The starting design is a nanobody that lies across a helix and several strands of its target, a DNA repair protein MmcB-related protein from Alphaproteobacteria. All structures and binding effects described here are computed, and none has been tested at the bench.

Target sequence: MEQTDVMSLDDTASAANPRIDDAQALMRGAARLLWHMGFSAIPEFILPDGRRADLAALGRKGEIIIVEIKSGIADFRADSKWTNYAGYCDRLYFAVSERFPRDVIPDDAGLIIADGFGGAIIRESPVLTLAPARRKALTLRFARAAADRLMRVGEPGTDTSPASA

Starting nanobody: QVQLVETGGGLVQAGGSLRLSCATSGFTISTKYLGWYRQAPGKERELVASIISGGRPYYADSVKGRFTISRDNAKNTISLEMNSLKPDDTAVYYCNIQSISLDGGSNWGQGTQVTVSS

The two are predicted to dock like this:
């Protein structure tokens, strides 16, 4: 049984599927791919400048990966948005569905094709410059964010926000 | 230590078939994305197919419907069945663990040559 009946109308390519479901599936698949590559990933990671990365992942040697989820062409409005993440990671990827037109994706970032079950890296990201002090700050921020979210999952009734630093 | 060894390449006429095999050791293959890559002269290495347990295989557009990746966890191997081969499939083929990290691409083997004649 397919789940097509409820949300078929709001859009362009294929028209039938809601963009929200595509983004959530891409998020799951990209995160699963990263996990199997030895990274710990969290969604919606807040960077020091207040921007929210769709996925941030931390490797065993302190590698920091950002993945931006693009579910539709409208999501590709601002080149400047993704370039703002380049100072906060070692590698930057876009994650898109198999049906997404790859031509519109900037050539100077990596590319992941994903679905709800996983993904594949089809273009490597260049290695970006990440200052040591910024790496330390991001690692601490990642660790605190992950720990606070784990506390909320383990105690769903608390609904306690993490303490501000 | 991680090792991946490719076999099964050769010379074949257009329209023919080959089956590549990748013997792996030094890691648990069921928990990794494993891929077949190819590199033609003067071109960058590209991912052709990849597989992980519980997931759908990925295939590059240029090989969809013609190539099939498979995995045998008991034998620690992955395979690539290549059908309807074209001259454009001529390349050295490699298997490897998919990597995103700064030093993750260092496990490349010697590869296996596939040559498709017109």

Residues are numbered sequentially along each chain, not by an antibody scheme. In the nanobody's CDR1 loop, T31 and Y33 meet the target helix around H36. In CDR2, Y58 rests on the target's I113, A120 and I122, while R56 forms a salt bridge with its D115. CDR3 sets I100 into a hydrophobic patch made of target residues M37, F39, I65, Y93 and I121. Each round changes the best design so far, called the parent.

## Round 1: T31->Q/Y33->K

With T31->Q/Y33->K, computed binding goes down sharply. In the parent, T31's backbone hydrogen bonds to target H36, and Y33 lies against target L33 and H36 while bonding to the backbone of G119. The variant has no reliable placement. A charged lysine may suit this partly nonpolar spot poorly, but the effects of the two changes cannot be separated.

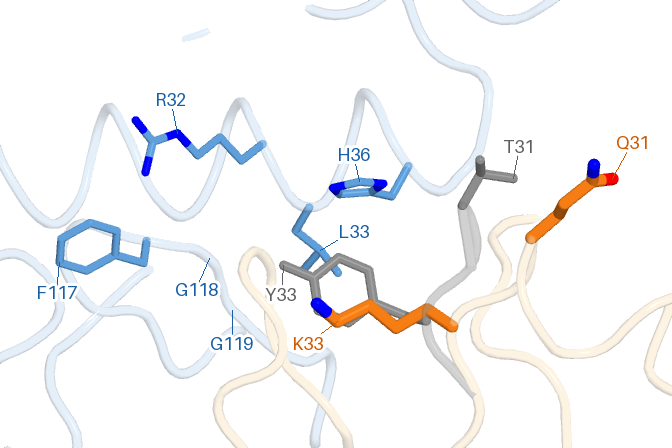
T31->Q/Y33->K near target L33, H36 and G119, with old side chains gray, new ones orange and target residues blue. Each close-up shows one of several predicted models, with close polar atoms joined by dashes; some don't hold up in repeat predictions, and the text doesn't count them.

## Round 2: S99->G

S99->G, in CDR3, sends computed binding far down. The serine only grazes target M37, I121 and E124, yet without it the nanobody's position becomes uncertain. Contacts do not explain this, though glycine may make the loop too flexible.

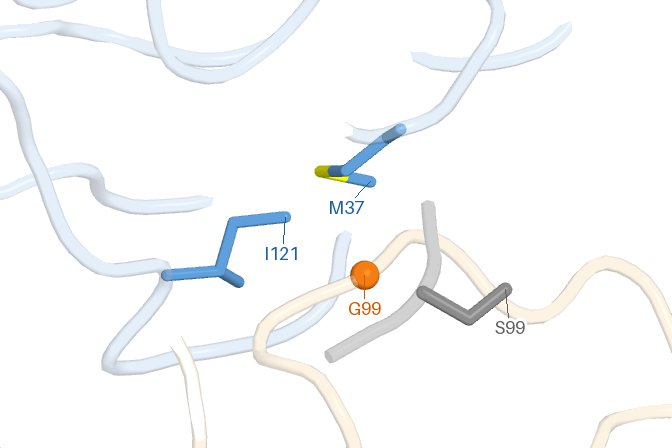
S99->G beside target M37 and I121.

## Round 3: I100->L/L102->I

Computed binding goes down with I100->L/L102->I. L100 keeps most of the hydrophobic patch and adds a backbone hydrogen bond to target R91, but loses target I65. I102 reaches beyond target E63 to D90 and V127.

Farther off, the nanobody's T31 and Y33 let go of target H36, and its D61 loses a salt bridge to target R102. Different branching in CDR3 may shift the whole nanobody, with either change responsible.

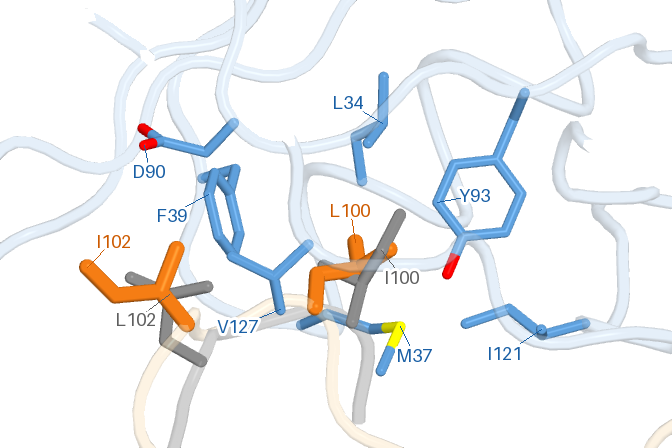
I100->L/L102->I among target M37, F39, D90, Y93, I121 and V127.

## Round 4: I100->F

I100->F brings computed binding down steeply. Isoleucine sits among target M37, F39, I65, Y93 and I121, whereas phenylalanine yields no dependable model of the complex. The ring is probably too bulky, suggesting that shape matters here as well as hydrophobicity.

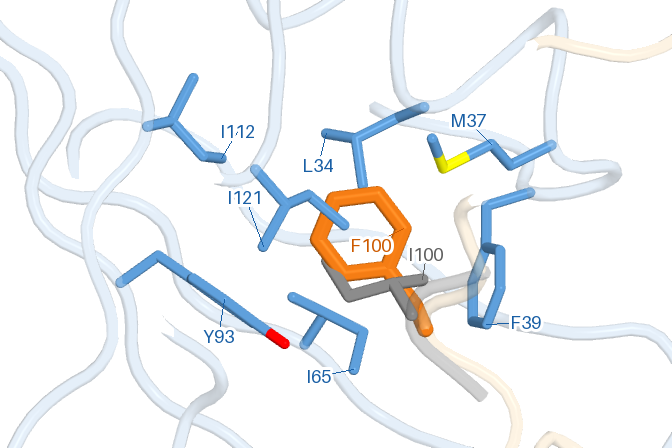
I100->F with target M37, F39, I65, Y93 and I121.

## Round 5: Y58->I

With Y58->I, computed binding goes up. Isoleucine stays on target I113 and A120 and trades I122 for G119. Its neighbors adjust too: the nanobody's Y33 and I52 now touch target G118, and S53 hydrogen bonds to the backbone of target F117. Y33 gives up its bond to target G119, and I52 leaves target H36.

The smaller side chain may let CDR2 settle closer to this stretch, where glycines leave the target's backbone accessible. This design becomes the parent.

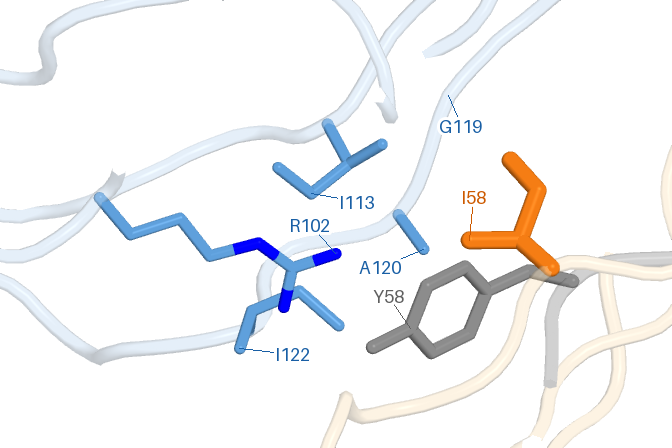
Y58->I near target I113, G119, A120 and I122.

## Round 6: S101->W/L102->Y

S101->W/L102->Y drives computed binding far down. The parent's S101 bonds through its backbone to target R91, and L102 leans on target E63, D90 and R91. The variant cannot be placed with confidence. Either ring, or both, may crowd this part of CDR3.

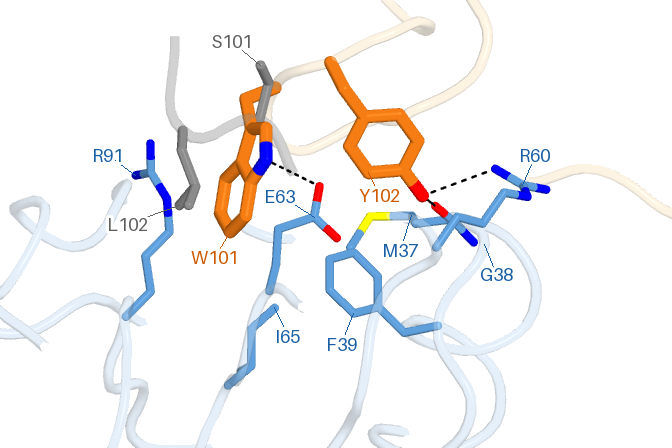
S101->W/L102->Y near target F39, E63 and R91.

## Round 7: R56->M

Computed binding goes down a long way with R56->M. Methionine still touches target D115 but, being neutral, cannot keep the salt bridge. The nanobody's I58 also loses target G119, and its K64 loses target E98.

New contacts appear, including a salt bridge from D103 to target K61, but they apparently fail to cover the losses in this parent.

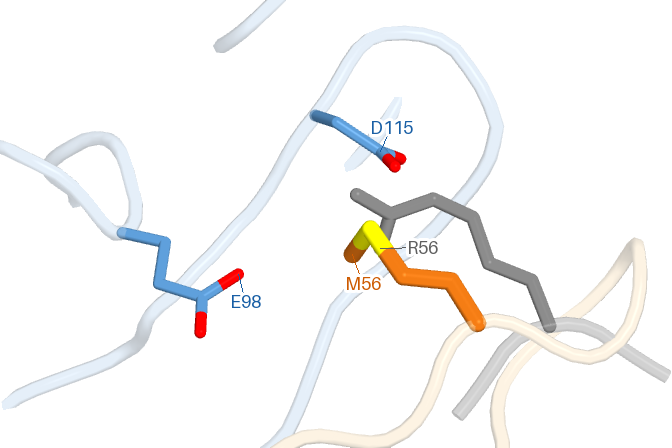
R56->M beside target E98 and D115.

## Round 8: I52->N

After I52->N, computed binding goes down. Isoleucine lies against target G118 and G119, while asparagine only brushes F117. The hydrogen bonds from S53 to target F117 and from T31 to target H36 also disappear. A nonpolar side chain seems better at seating CDR2 on these glycines.

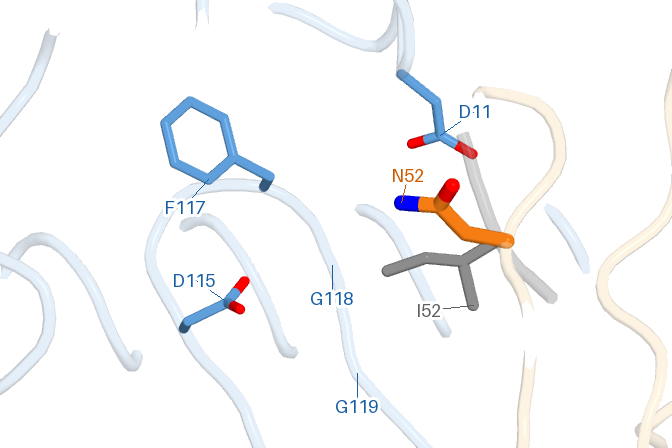
I52->N near target F117, G118 and G119.

## Round 9: S101->E

S101->E takes computed binding sharply down. The parent has a backbone hydrogen bond from this position to target R91, but the variant's placement is too uncertain to say whether it survives. Glutamate has the same backbone groups, so its size or charge is the likelier problem.

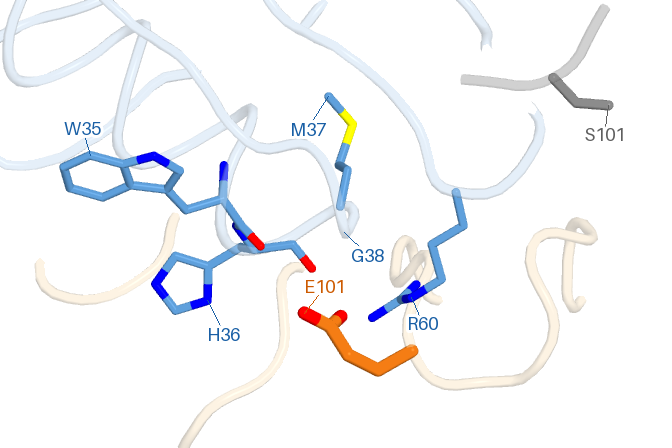
S101->E laid onto the parent's pose, near target M37, G38 and R60.

## Round 10: Y33->R

With Y33->R, computed binding goes down heavily. In this parent, tyrosine contacts target L33, H36 and G118 and hydrogen bonds to the backbone of F117. Arginine gives no trustworthy arrangement. As with the lysine in round 1, a long, positive side chain may be hard to bury here.

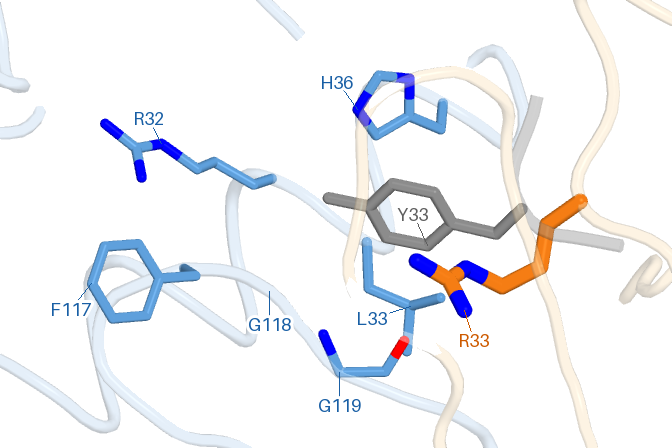
Y33->R among target L33, H36, F117 and G118.

## Round 11: R56->W/S101->F

The pair R56->W/S101->F pushes computed binding far down. Tryptophan cannot reproduce arginine's salt bridge to target D115, and phenylalanine adds bulk where the nanobody's backbone meets target R91. Without a reliable structure, neither change can be singled out.

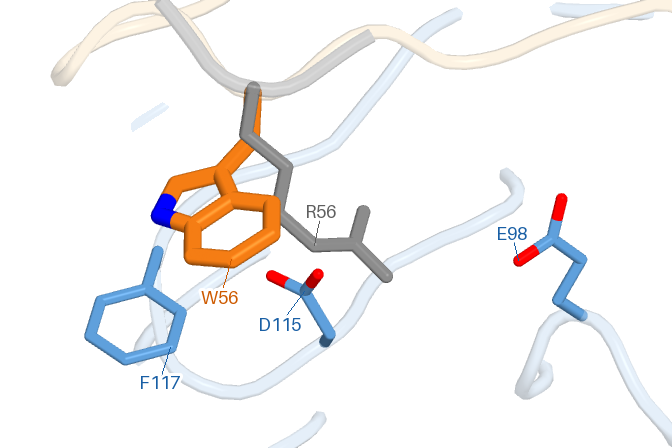
R56->W near target E98, D115 and F117.

## Round 12: S99->Y

Computed binding goes down steeply with S99->Y. Serine makes only glancing contact with target M37 and I121, and the tyrosine variant has no well-defined position on the target. Light contact need not mean spare room, and serine may be supporting the shape of the loop.

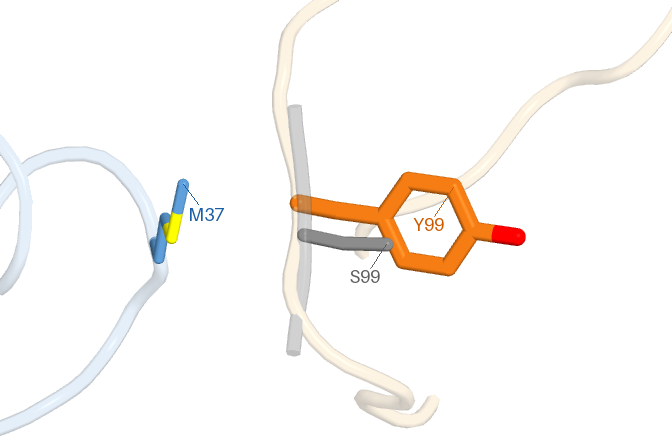
S99->Y beside target M37.

## Round 13: Y33->T

Y33->T moves computed binding up. Threonine gives up tyrosine's contacts with target L33, H36, F117 and G118, and instead hydrogen bonds to the backbone of G119 and rests on A120. Neighbors hold the target helix: K32 bonds to the backbone of H36, and T31 swaps its hydrogen bond to that residue for packing. The nanobody's framework residue L47 also gains target I122.

A short, neutral side chain with a hydroxyl appears well matched to the accessible backbone. The new parent carries Y33->T/Y58->I.

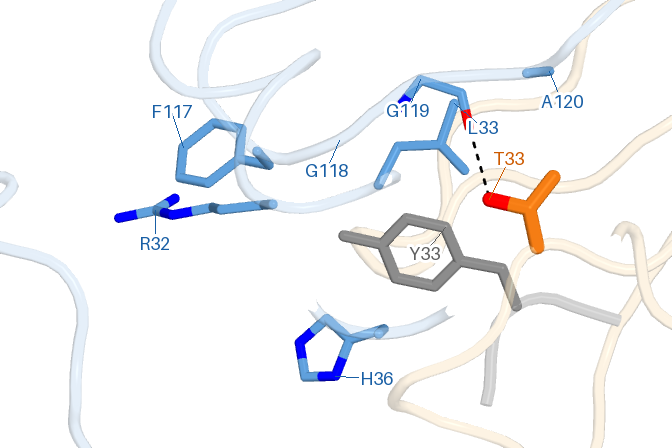
Y33->T near target L33, H36, G119 and A120.

## Round 14: S99->D

With S99->D, computed binding goes far down. The parent's serine again just skims target M37 and I121, and the variant's contacts cannot be read reliably. Aspartate is only modestly larger, so its charge or its effect on loop shape may be the cause.

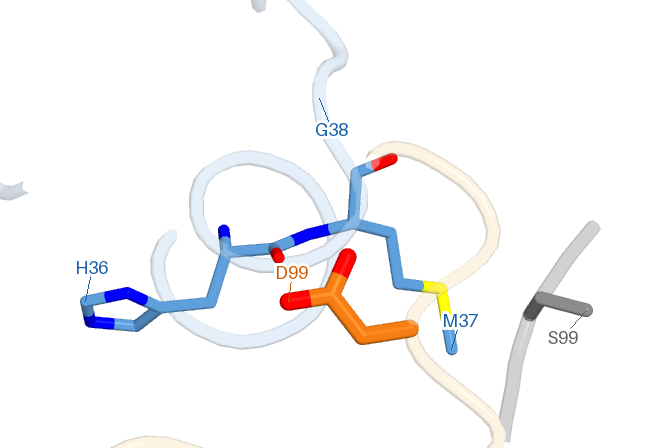
S99->D laid onto the parent's pose, near target H36, M37 and G38.

## Round 15: S99->L

S99->L brings computed binding down sharply. Leucine, like serine, hardly meets target M37 and I121, and it also grazes E124. The nanobody's T31 even regains its backbone hydrogen bond to target H36. These contacts do not account for the drop.

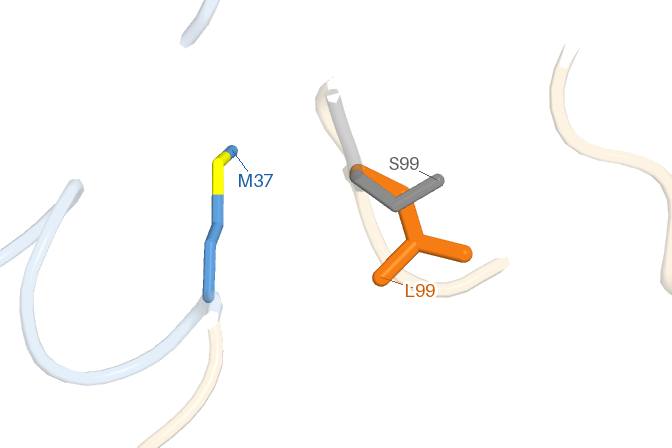
S99->L beside target M37.

## Round 16: T31->G

Computed binding holds about steady with T31->G. Threonine rests against target H36, while glycine scarcely reaches it. That side-chain contact seems to contribute little, and the parent is kept.

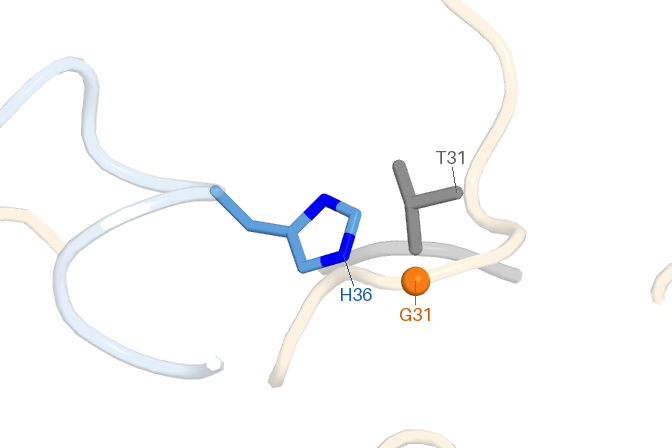
T31->G beside target H36.

## Round 17: T31->S

T31->S leaves computed binding essentially unchanged. Packing against target H36 gives way to a backbone hydrogen bond with the same residue. Small residues appear interchangeable here, and T31 stays.

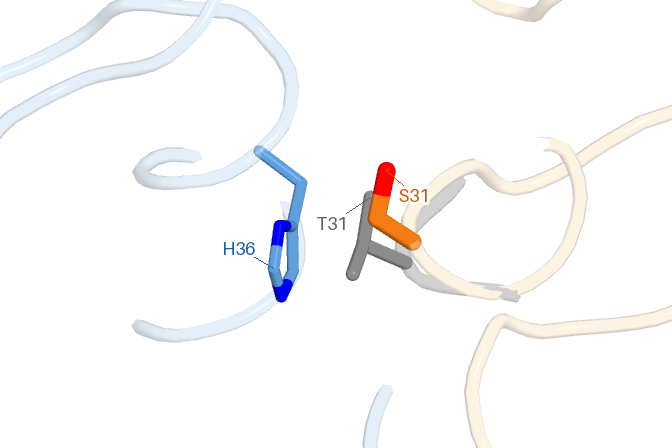
T31->S beside target H36.

## Round 18: S50->P/R56->M

With S50->P/R56->M, computed binding goes up. Serine hardly reaches target A120, whereas proline's nonpolar ring lies against both A120 and I122. Methionine replaces arginine's salt bridges to target E98 and D115 with packing, and the nanobody's D103 gains a salt bridge to target K61.

That bridge also appears in round 7, where R56->M alone fares badly, so it is unlikely to be the whole explanation. Proline's packing is a plausible contributor, but S50->P is never tried alone, and the parent now also has T33. Both changes are carried forward.

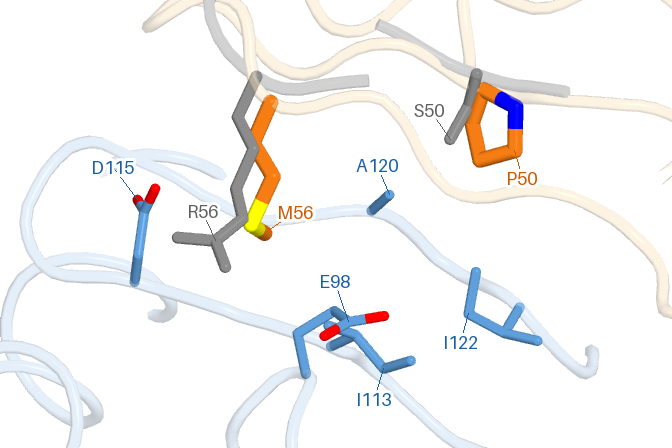
S50->P/R56->M with target E98, I113, D115, A120 and I122.

## The resulting design

The best design overall carries Y33->T/S50->P/R56->M/Y58->I. Its computed binding is far above that of the start, and its interface is modeled with confidence, although the nanobody's K64 sits near a like charge, target R102.

Final nanobody: QVQLVETGGGLVQAGGSLRLSCATSGFTISTKTLGWYRQAPGKERELVAPIISGGMPIYADSVKGRFTISRDNAKNTISLEMNSLKPDDTAVYYCNIQSISLDGGSNWGQGTQVTVSS

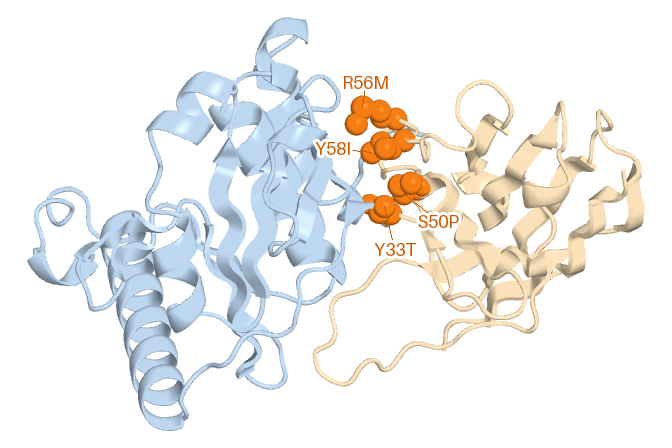
The whole final complex, with the target pale blue, the nanobody pale orange and side chains that differ from the start as orange spheres.

## What this target wants

Along the target's I113 to I122 stretch, the predictions favor compact side chains that pack closely or bond to backbone. On the nanobody, that means threonine at 33 and isoleucine at 52 and 58, with S53 supplying another hydrogen bond. Long, positive residues at 33 and a polar asparagine at 52 are disfavored. Opposite target D115, arginine at 56 is preferred to methionine as a lone change, and methionine is favored only in the design that also has P50 and T33.

In CDR3, the predictions favor the starting residues: I100 in the hydrophobic patch around target M37, F39, Y93 and I121, a small S101 bonding to target R91, and L102 alongside. Aromatic rings in this loop and acidic residues at 99 or 101 are best avoided. Light contact is also a poor guide to what can change. Nanobody position 31 accepts glycine or serine, yet every replacement tried for S99 sends computed binding far down.